Mutating a minibinder against alkyl hydroperoxide reductase C

The target is alkyl hydroperoxide reductase C: MPLLTIGDQFPAYQLTALIGGDLSKVDAKQPGDYFTTITSDEHPGKWRVVFFWPKDFTFVCPTEIAAFSKLNDEFEDRDAQILGVSIDSEFAHFQWRAQHNDLKTLPFPMLSDIKRELSQAAGVLNADGVADRVTFIVDPNNEIQFVSATAGSVGRNVDEVLRVLDALQSDELCACNWRKGDPTLDAGELLKASA

The starting minibinder is: GYYLEDYYISEIEREYAKEEAKDVLMFILFYYGDVSDYDYDEFKQVFGKGSQDYYTDEEIKVAFEFFQEFREEYKKNQ

Folding the sequences together gives this model.
């Protein structure tokens, strides 16, 4: 499958996930209480920031995931759900979060695409059988509004994802390097000024 | 590359079941500190409802067979 792009519908999914939140505070009656099913219909009316990484227990990926974690409240304030995806099992996700100080309290779920169905449908599955580092912003109509993909060893800029979400939600003309709080462009005023 | 959807038809799917079995062993060790004689029903319950809906019984059974092998190897090295 080719990498999906702006204007495409994001693929349907039904995946096992490690729950978000401080795992030490979960009242787990059984080991399976840490895991749930997450589906593509589960966030009605919300934006989704769906980001993929190749494998758990690597060096670059935890810095990216921790950066998303640090900004989670900002995404929530904008009605956006962050969803992390890799081909690792939910058990690998649990062990990684339990062992990594920056991931222990991760506030969003980690989805387990172990059968590669979502990664393949989104066009992010590579020849090594793992997901590339790709980030999607998906609007409430299930339409992709942003795609970012980088080669192997380069970590994502999560602040850029948030900046783009702000610009998309403003529904205004946003100039180069625009950040929330900057003035937006008014085509009528600009045409007057240039005359 | 694409890969097959059915874990128990291909070598790739069997390899995923093997890796998952290792993950479950490490999870049980971390969470309980004990890898005692989990039978299949107890092993299956570790997966939770979401995982059981996602995997077939055959896939979980193959993972359990690898889990038994890895658990015996772990006990020998203690």

Every structure and effect on binding described here is a computed prediction, presumably a reasonable guess but never a measurement.

The first mutant changes the binder's E to D at position 20 and E to K at position 59, and is predicted to be neutral. In the first helix, E20 rests against target F91, close to the similarly charged target E90, while the shorter D20 only grazes target S89. In the third helix, K59 loses a salt bridge to target K115. The binder shifts and its D23 picks up target F91, so losses and gains may cancel. The starting sequence remains the working design, which changes only when a mutant outranks it.

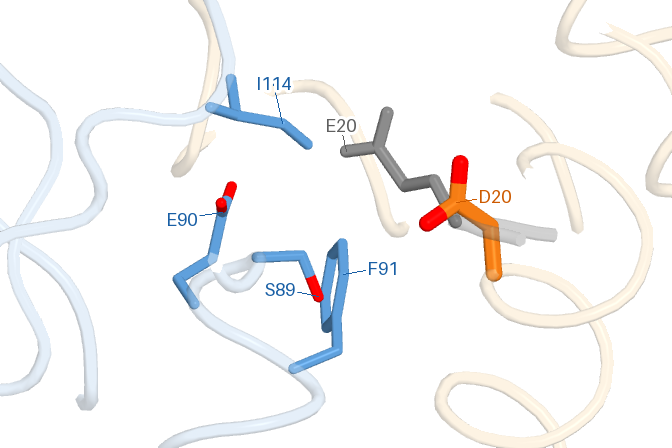
E to D at position 20 near target S89, E90, F91 and I114, with the old side chain gray, the new one orange and target residues blue. Here and below, any dashes link polar atoms that lie close in one sampled model; the text follows the consensus of the predictions, so the two can differ.

G to N at position 1 with Y to W at position 3 is predicted to be tolerated. Neither the chain's tip nor this first-strand position holds on to the target, before or after.

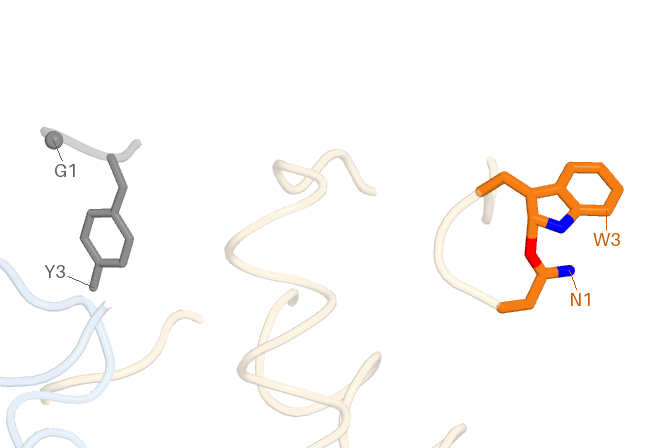
G to N at position 1 and Y to W at position 3, with the old binder overlaid on the new pose and no target residue nearby.

Y to F at position 2 with Q to E at position 45 ranks lower. Position 2 stays out of contact, while Q45, in the second helix, gives up a faint touch on target Q30 and G32. Binder Y31 gains a hydrogen bond to the backbone of target A28, but binder F47 leaves target F91, possibly the costlier change.

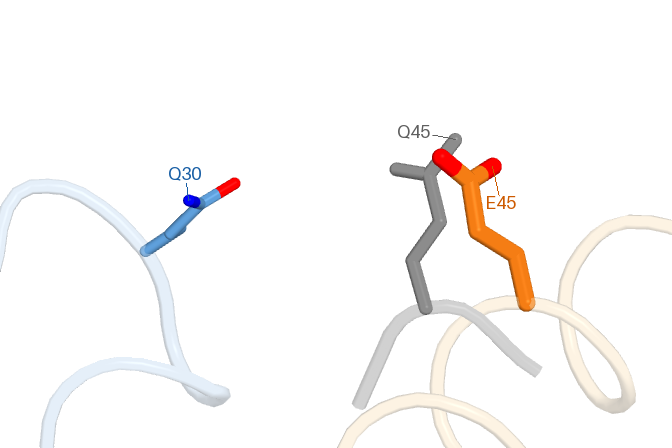
Q to E at position 45, beside target Q30.

Y to M at position 7 with F to W at position 27 is predicted to diminish binding. Originally, Y7 in the second strand leans on target K115, and F27 in the first helix nestles among target P31, F35, F91 and F94. Tryptophan may be too bulky for that hydrophobic pocket, but the mutant cannot be placed reliably, and either mutation could be responsible.

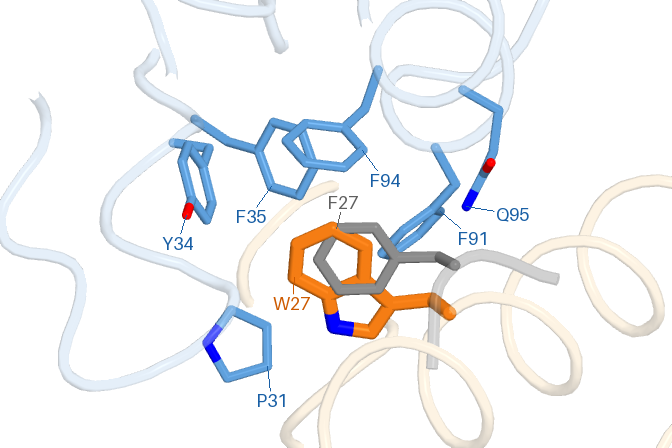
F to W at position 27, among target P31, F35, F91 and F94.

Pairing E to D at position 20 with D to E at position 23 is predicted to be severely damaging, and leaves the binding geometry uncertain. Since D20 is tolerated in the first mutant, suspicion falls on position 23, where aspartate hydrogen-bonds to target S89 and a longer side chain may not fit.

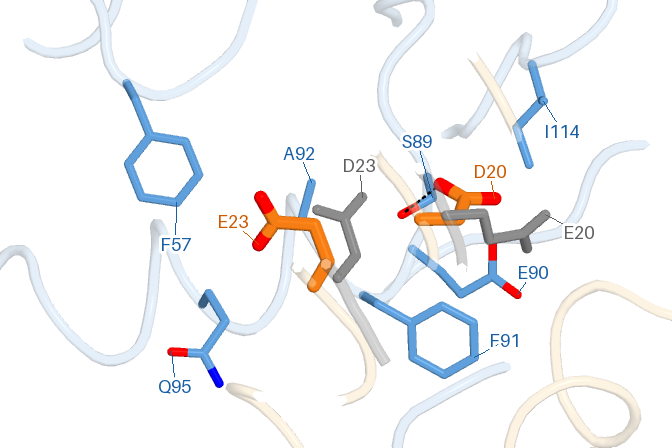
E to D at position 20 and D to E at position 23, near target S89, E90 and F91.

Together, G to Q at position 1, Y to M at position 7 and F to N at position 27 are computed to be unfavorable. There is no dependable complex to inspect, though a small, polar asparagine seems a poor replacement for a ring surrounded by the target's aromatics.

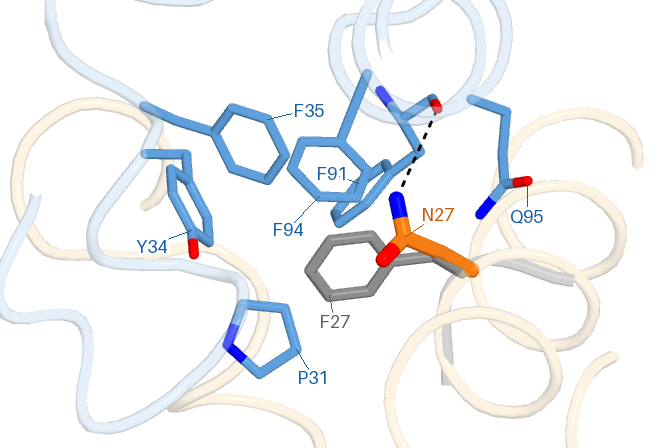
F to N at position 27, among target P31, F35, F91 and F94.

Y to E at both positions 16 and 55 is predicted to be deleterious. Y16, in the first helix, lies against target R116, and Y55, in the loop before the third helix, against target K115. The glutamates keep almost none of this contact, and the binder shifts. Opposite charges evidently do not guarantee a salt bridge, and E55 might also be repelled by target E90.

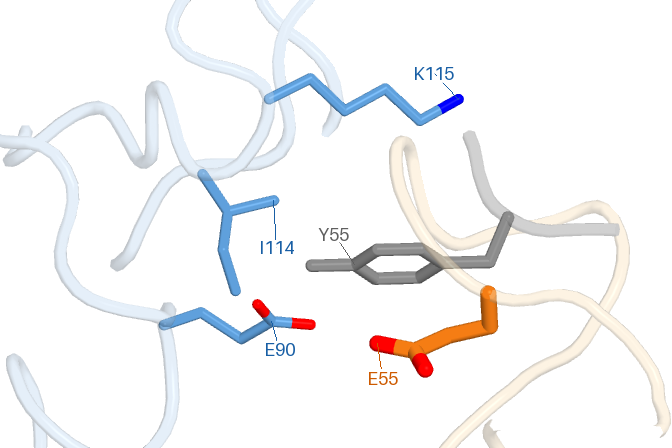
Y to E at position 55, near target E90, I114 and K115.

G to D at position 1 with E to G at position 20 ranks lower. Position 1 remains off the interface. Glycine removes the charge near target E90, but also the packing against target F91, and this time no neighbor steps in. It may loosen the helix too.

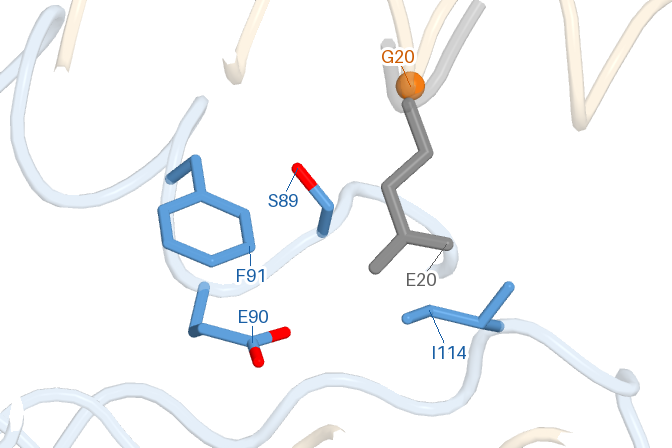
E to G at position 20, near target S89, E90, F91 and I114.

Y to F at position 16 with E to K at position 59 is predicted to be neutral. As the binder shifts, the ring at position 16 trades target R116 for I114, and binder E20 moves away from target E90 to hydrogen-bond with target S89. Once again, the salt bridge to target K115 disappears at no clear net cost.

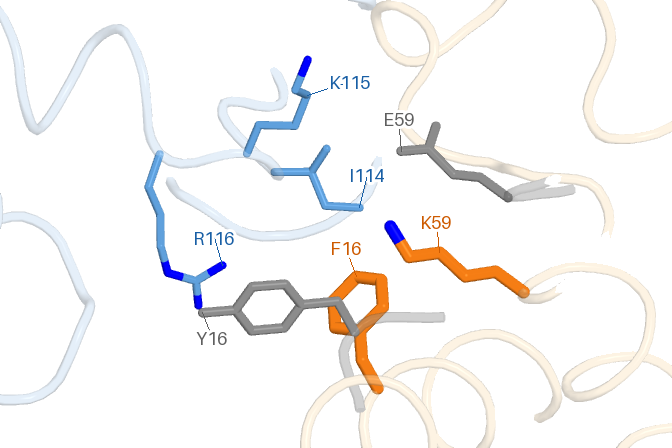
Y to F at position 16 and E to K at position 59, with target I114, K115 and R116.

F to H at position 30 with Y to W at position 54 is predicted to be damaging. In the working design, F30 in the first helix covers target F94, Q95 and A98, while loop residue Y54 lies against target L15 and K115. Histidine may be too polar for the first site, or tryptophan too large for the second. With the mutant's placement in doubt, the contacts cannot settle it.

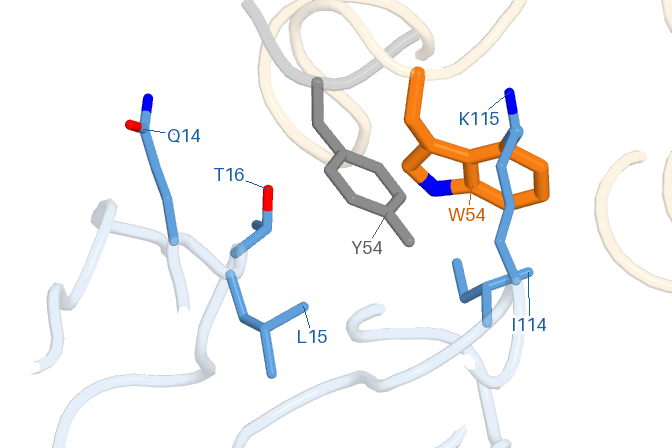
Y to W at position 54, near target L15, T16, I114 and K115.

Combining Y to W at position 2, E to T at position 5 and F to R at position 27 is predicted to diminish binding sharply. No trustworthy arrangement emerges. Of the three original residues only F27 grips the target, so putting a charge into its oily pocket is the likeliest problem.

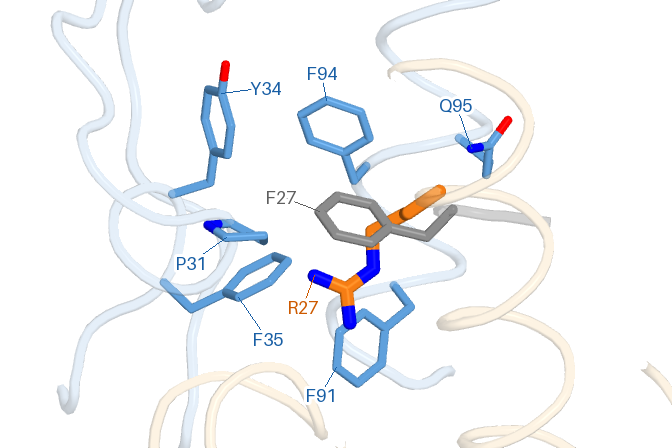
F to R at position 27, overlaid on the earlier pose among target P31, F35, F91 and F94.

S to Q at position 51 with E to D at position 59 is computed to be unfavorable. Loop residue S51 hydrogen-bonds to target E90, whereas Q51 merely brushes target I114 in a shifted complex. D59 loses the salt bridge to target K115, but that loss is tolerated in earlier mutants, which points tentatively to the larger side chain at position 51.

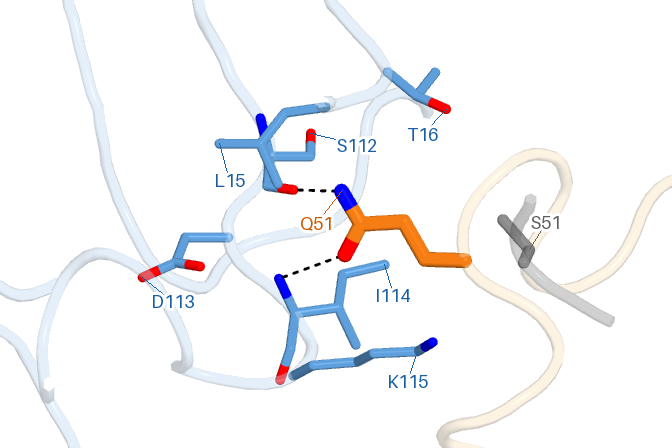
S to Q at position 51 near target L15, T16 and I114, with the old binder overlaid on the new pose.

A mutant with Y to F at position 3, F to S at position 27 and E to A at position 59 ranks far lower, and finds no convincing seat on the target. Positions 3 and 59 have accepted other substitutions, so serine is the main suspect: it would leave the hydrophobic pocket largely empty.

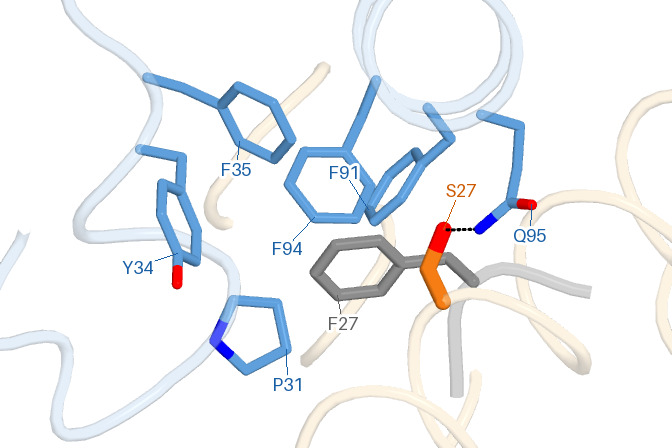
F to S at position 27, among target P31, F35, F91 and F94.

Y to Q at position 2 with Y to R at position 55 is predicted to be tolerated. Position 2 still makes no lasting contact. R55 gives up the tyrosine's packing against target K115 but forms a salt bridge with target E90, and in the shifted complex binder E20 no longer sits close to that acid. A positive charge seems to suit this spot better than the negative one tried earlier.

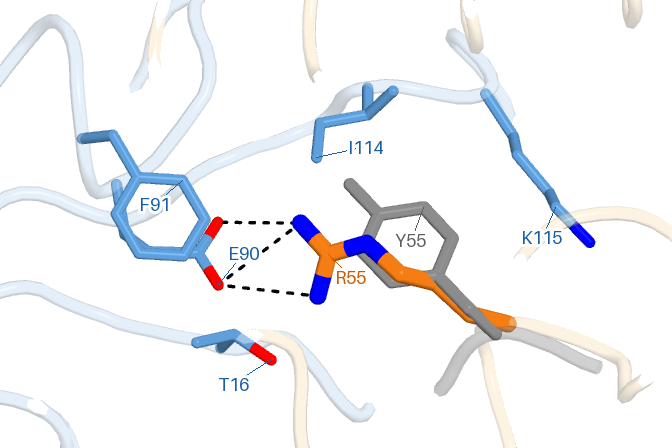
Y to R at position 55, near target T16, E90 and K115.

M to N at position 26 with F to Y at position 27 is predicted to boost binding, and this mutant becomes the working design. Y27 keeps the ring's contacts with target P31, F35, F91 and F94, and its hydroxyl adds a hydrogen bond to the backbone of target P31. Next door in the first helix, a backbone hydrogen bond from position 26 to target Q95 fades to a light touch. Tyrosine plausibly fits because it preserves the shape of phenylalanine, but the gain could come from either mutation.

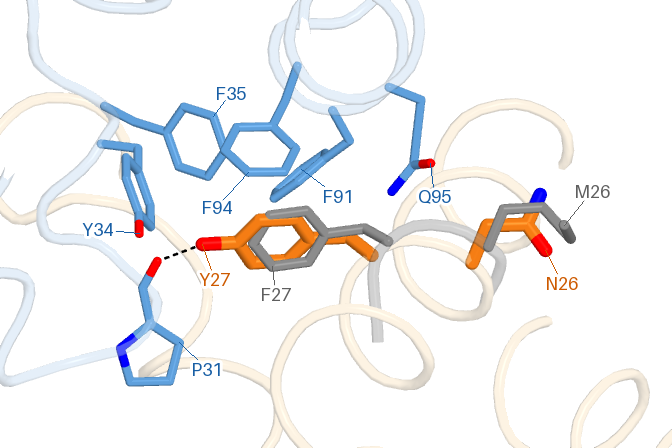
M to N at position 26 and F to Y at position 27, near target P31, F91, F94 and Q95.

E to V at position 20 with D to L at position 53 is predicted to be advantageous, and both mutations are carried forward. Valine stays against target F91 without placing a negative charge beside target E90, whereas glycine had discarded packing and charge together. In the loop, position 53 only swaps a glancing contact with target Q14 for one with target T37. Binder Y16 leaves target R116, and binder E19 settles against target I114, albeit near the acidic target D88. Valine offers the clearer explanation, though it is not tested alone.

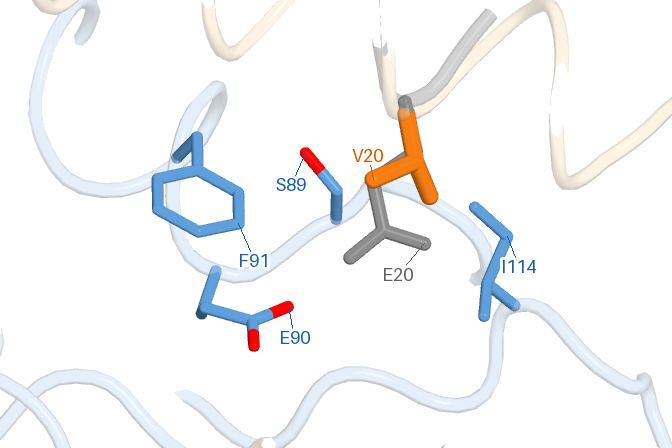
E to V at position 20, near target S89, E90, F91 and I114.

Next, A to G at position 21, Y back to F at position 27 and Q to N at position 52 are computed to be favorable, and all three enter the working design. Neither position 21 in the first helix nor position 52 in the loop steadily touches the target. F27 gives up the hydroxyl's hydrogen bond but adds target Y34 to its neighbors, so that bond appears dispensable. The loop's contacts also change: L53 makes a backbone hydrogen bond to target Q14, Y55 moves from target I114 onto T16 and E90, and S51 lets go of target E90. The mutations may help indirectly by reseating the loop, but their contributions cannot be separated.

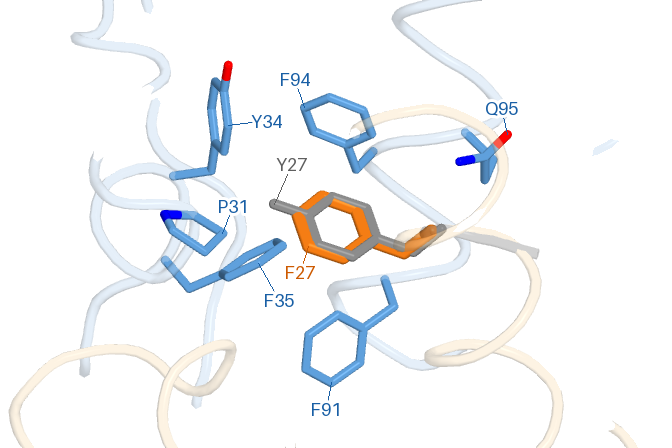
Y to F at position 27, among target P31, Y34, F35, F91 and F94.

Changing G to S at position 50, Y to Q at position 54 and Y to D at position 55 is predicted to be strongly deleterious. In the working design, Y54 lies across target L15, T16, I114 and K115 and hydrogen-bonds to the backbone of the last two, and Q54 keeps none of this. D55 trades the tyrosine's contacts with target T16 and E90 for a salt bridge to target K115. The binder shifts, and the backbone hydrogen bond from position 50 moves from target T37 to T16. One new charge pair probably cannot make up for two well-seated rings.

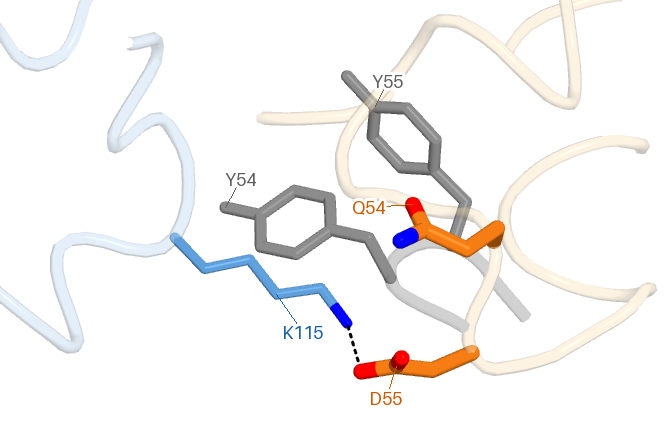
Y to Q at position 54 and Y to D at position 55 near target K115, with the old binder overlaid on the new pose.

The best design overall is therefore the working design from just before that last mutant. It differs from the start by E to V at position 20, A to G at position 21, M to N at position 26, Q to N at position 52 and D to L at position 53. It ranks far higher than the starting minibinder, and its interface is predicted with confidence.

Its sequence is: GYYLEDYYISEIEREYAKEVGKDVLNFILFYYGDVSDYDYDEFKQVFGKGSNLYYTDEEIKVAFEFFQEFREEYKKNQ

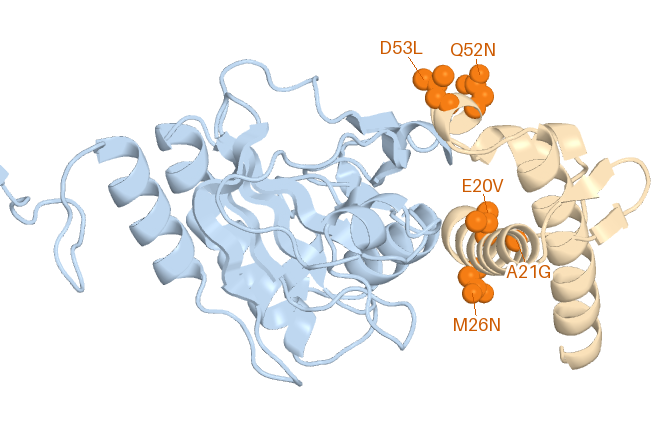
The whole final complex, with the target pale blue, the binder pale orange and the side chains that differ from the start as orange spheres.

Against this target, the predictions favor a binder that covers the hydrophobic patch formed by target P31, Y34, F35, F91 and F94. Binder position 27 sits at its center and suits phenylalanine or tyrosine, supported by binder V24, F30, Y31, Y32, V46 and F47. At the edge, the favored design has a compact, uncharged valine at position 20 against target F91 and a short aspartate at position 23 bonded to target S89. The binder's loop supplies a second anchor, with Y54 reaching target L15, T16, I114 and K115, and Y55 meeting target T16 and E90, while the salt bridge from position 59 appears optional.

Bearing in mind that every mutant carries several changes, the predictions argue against oversized, charged or small polar residues at position 27, glycine at position 20, longer side chains at positions 23 and 51, acids at position 55, and replacing the rings at positions 30 and 54.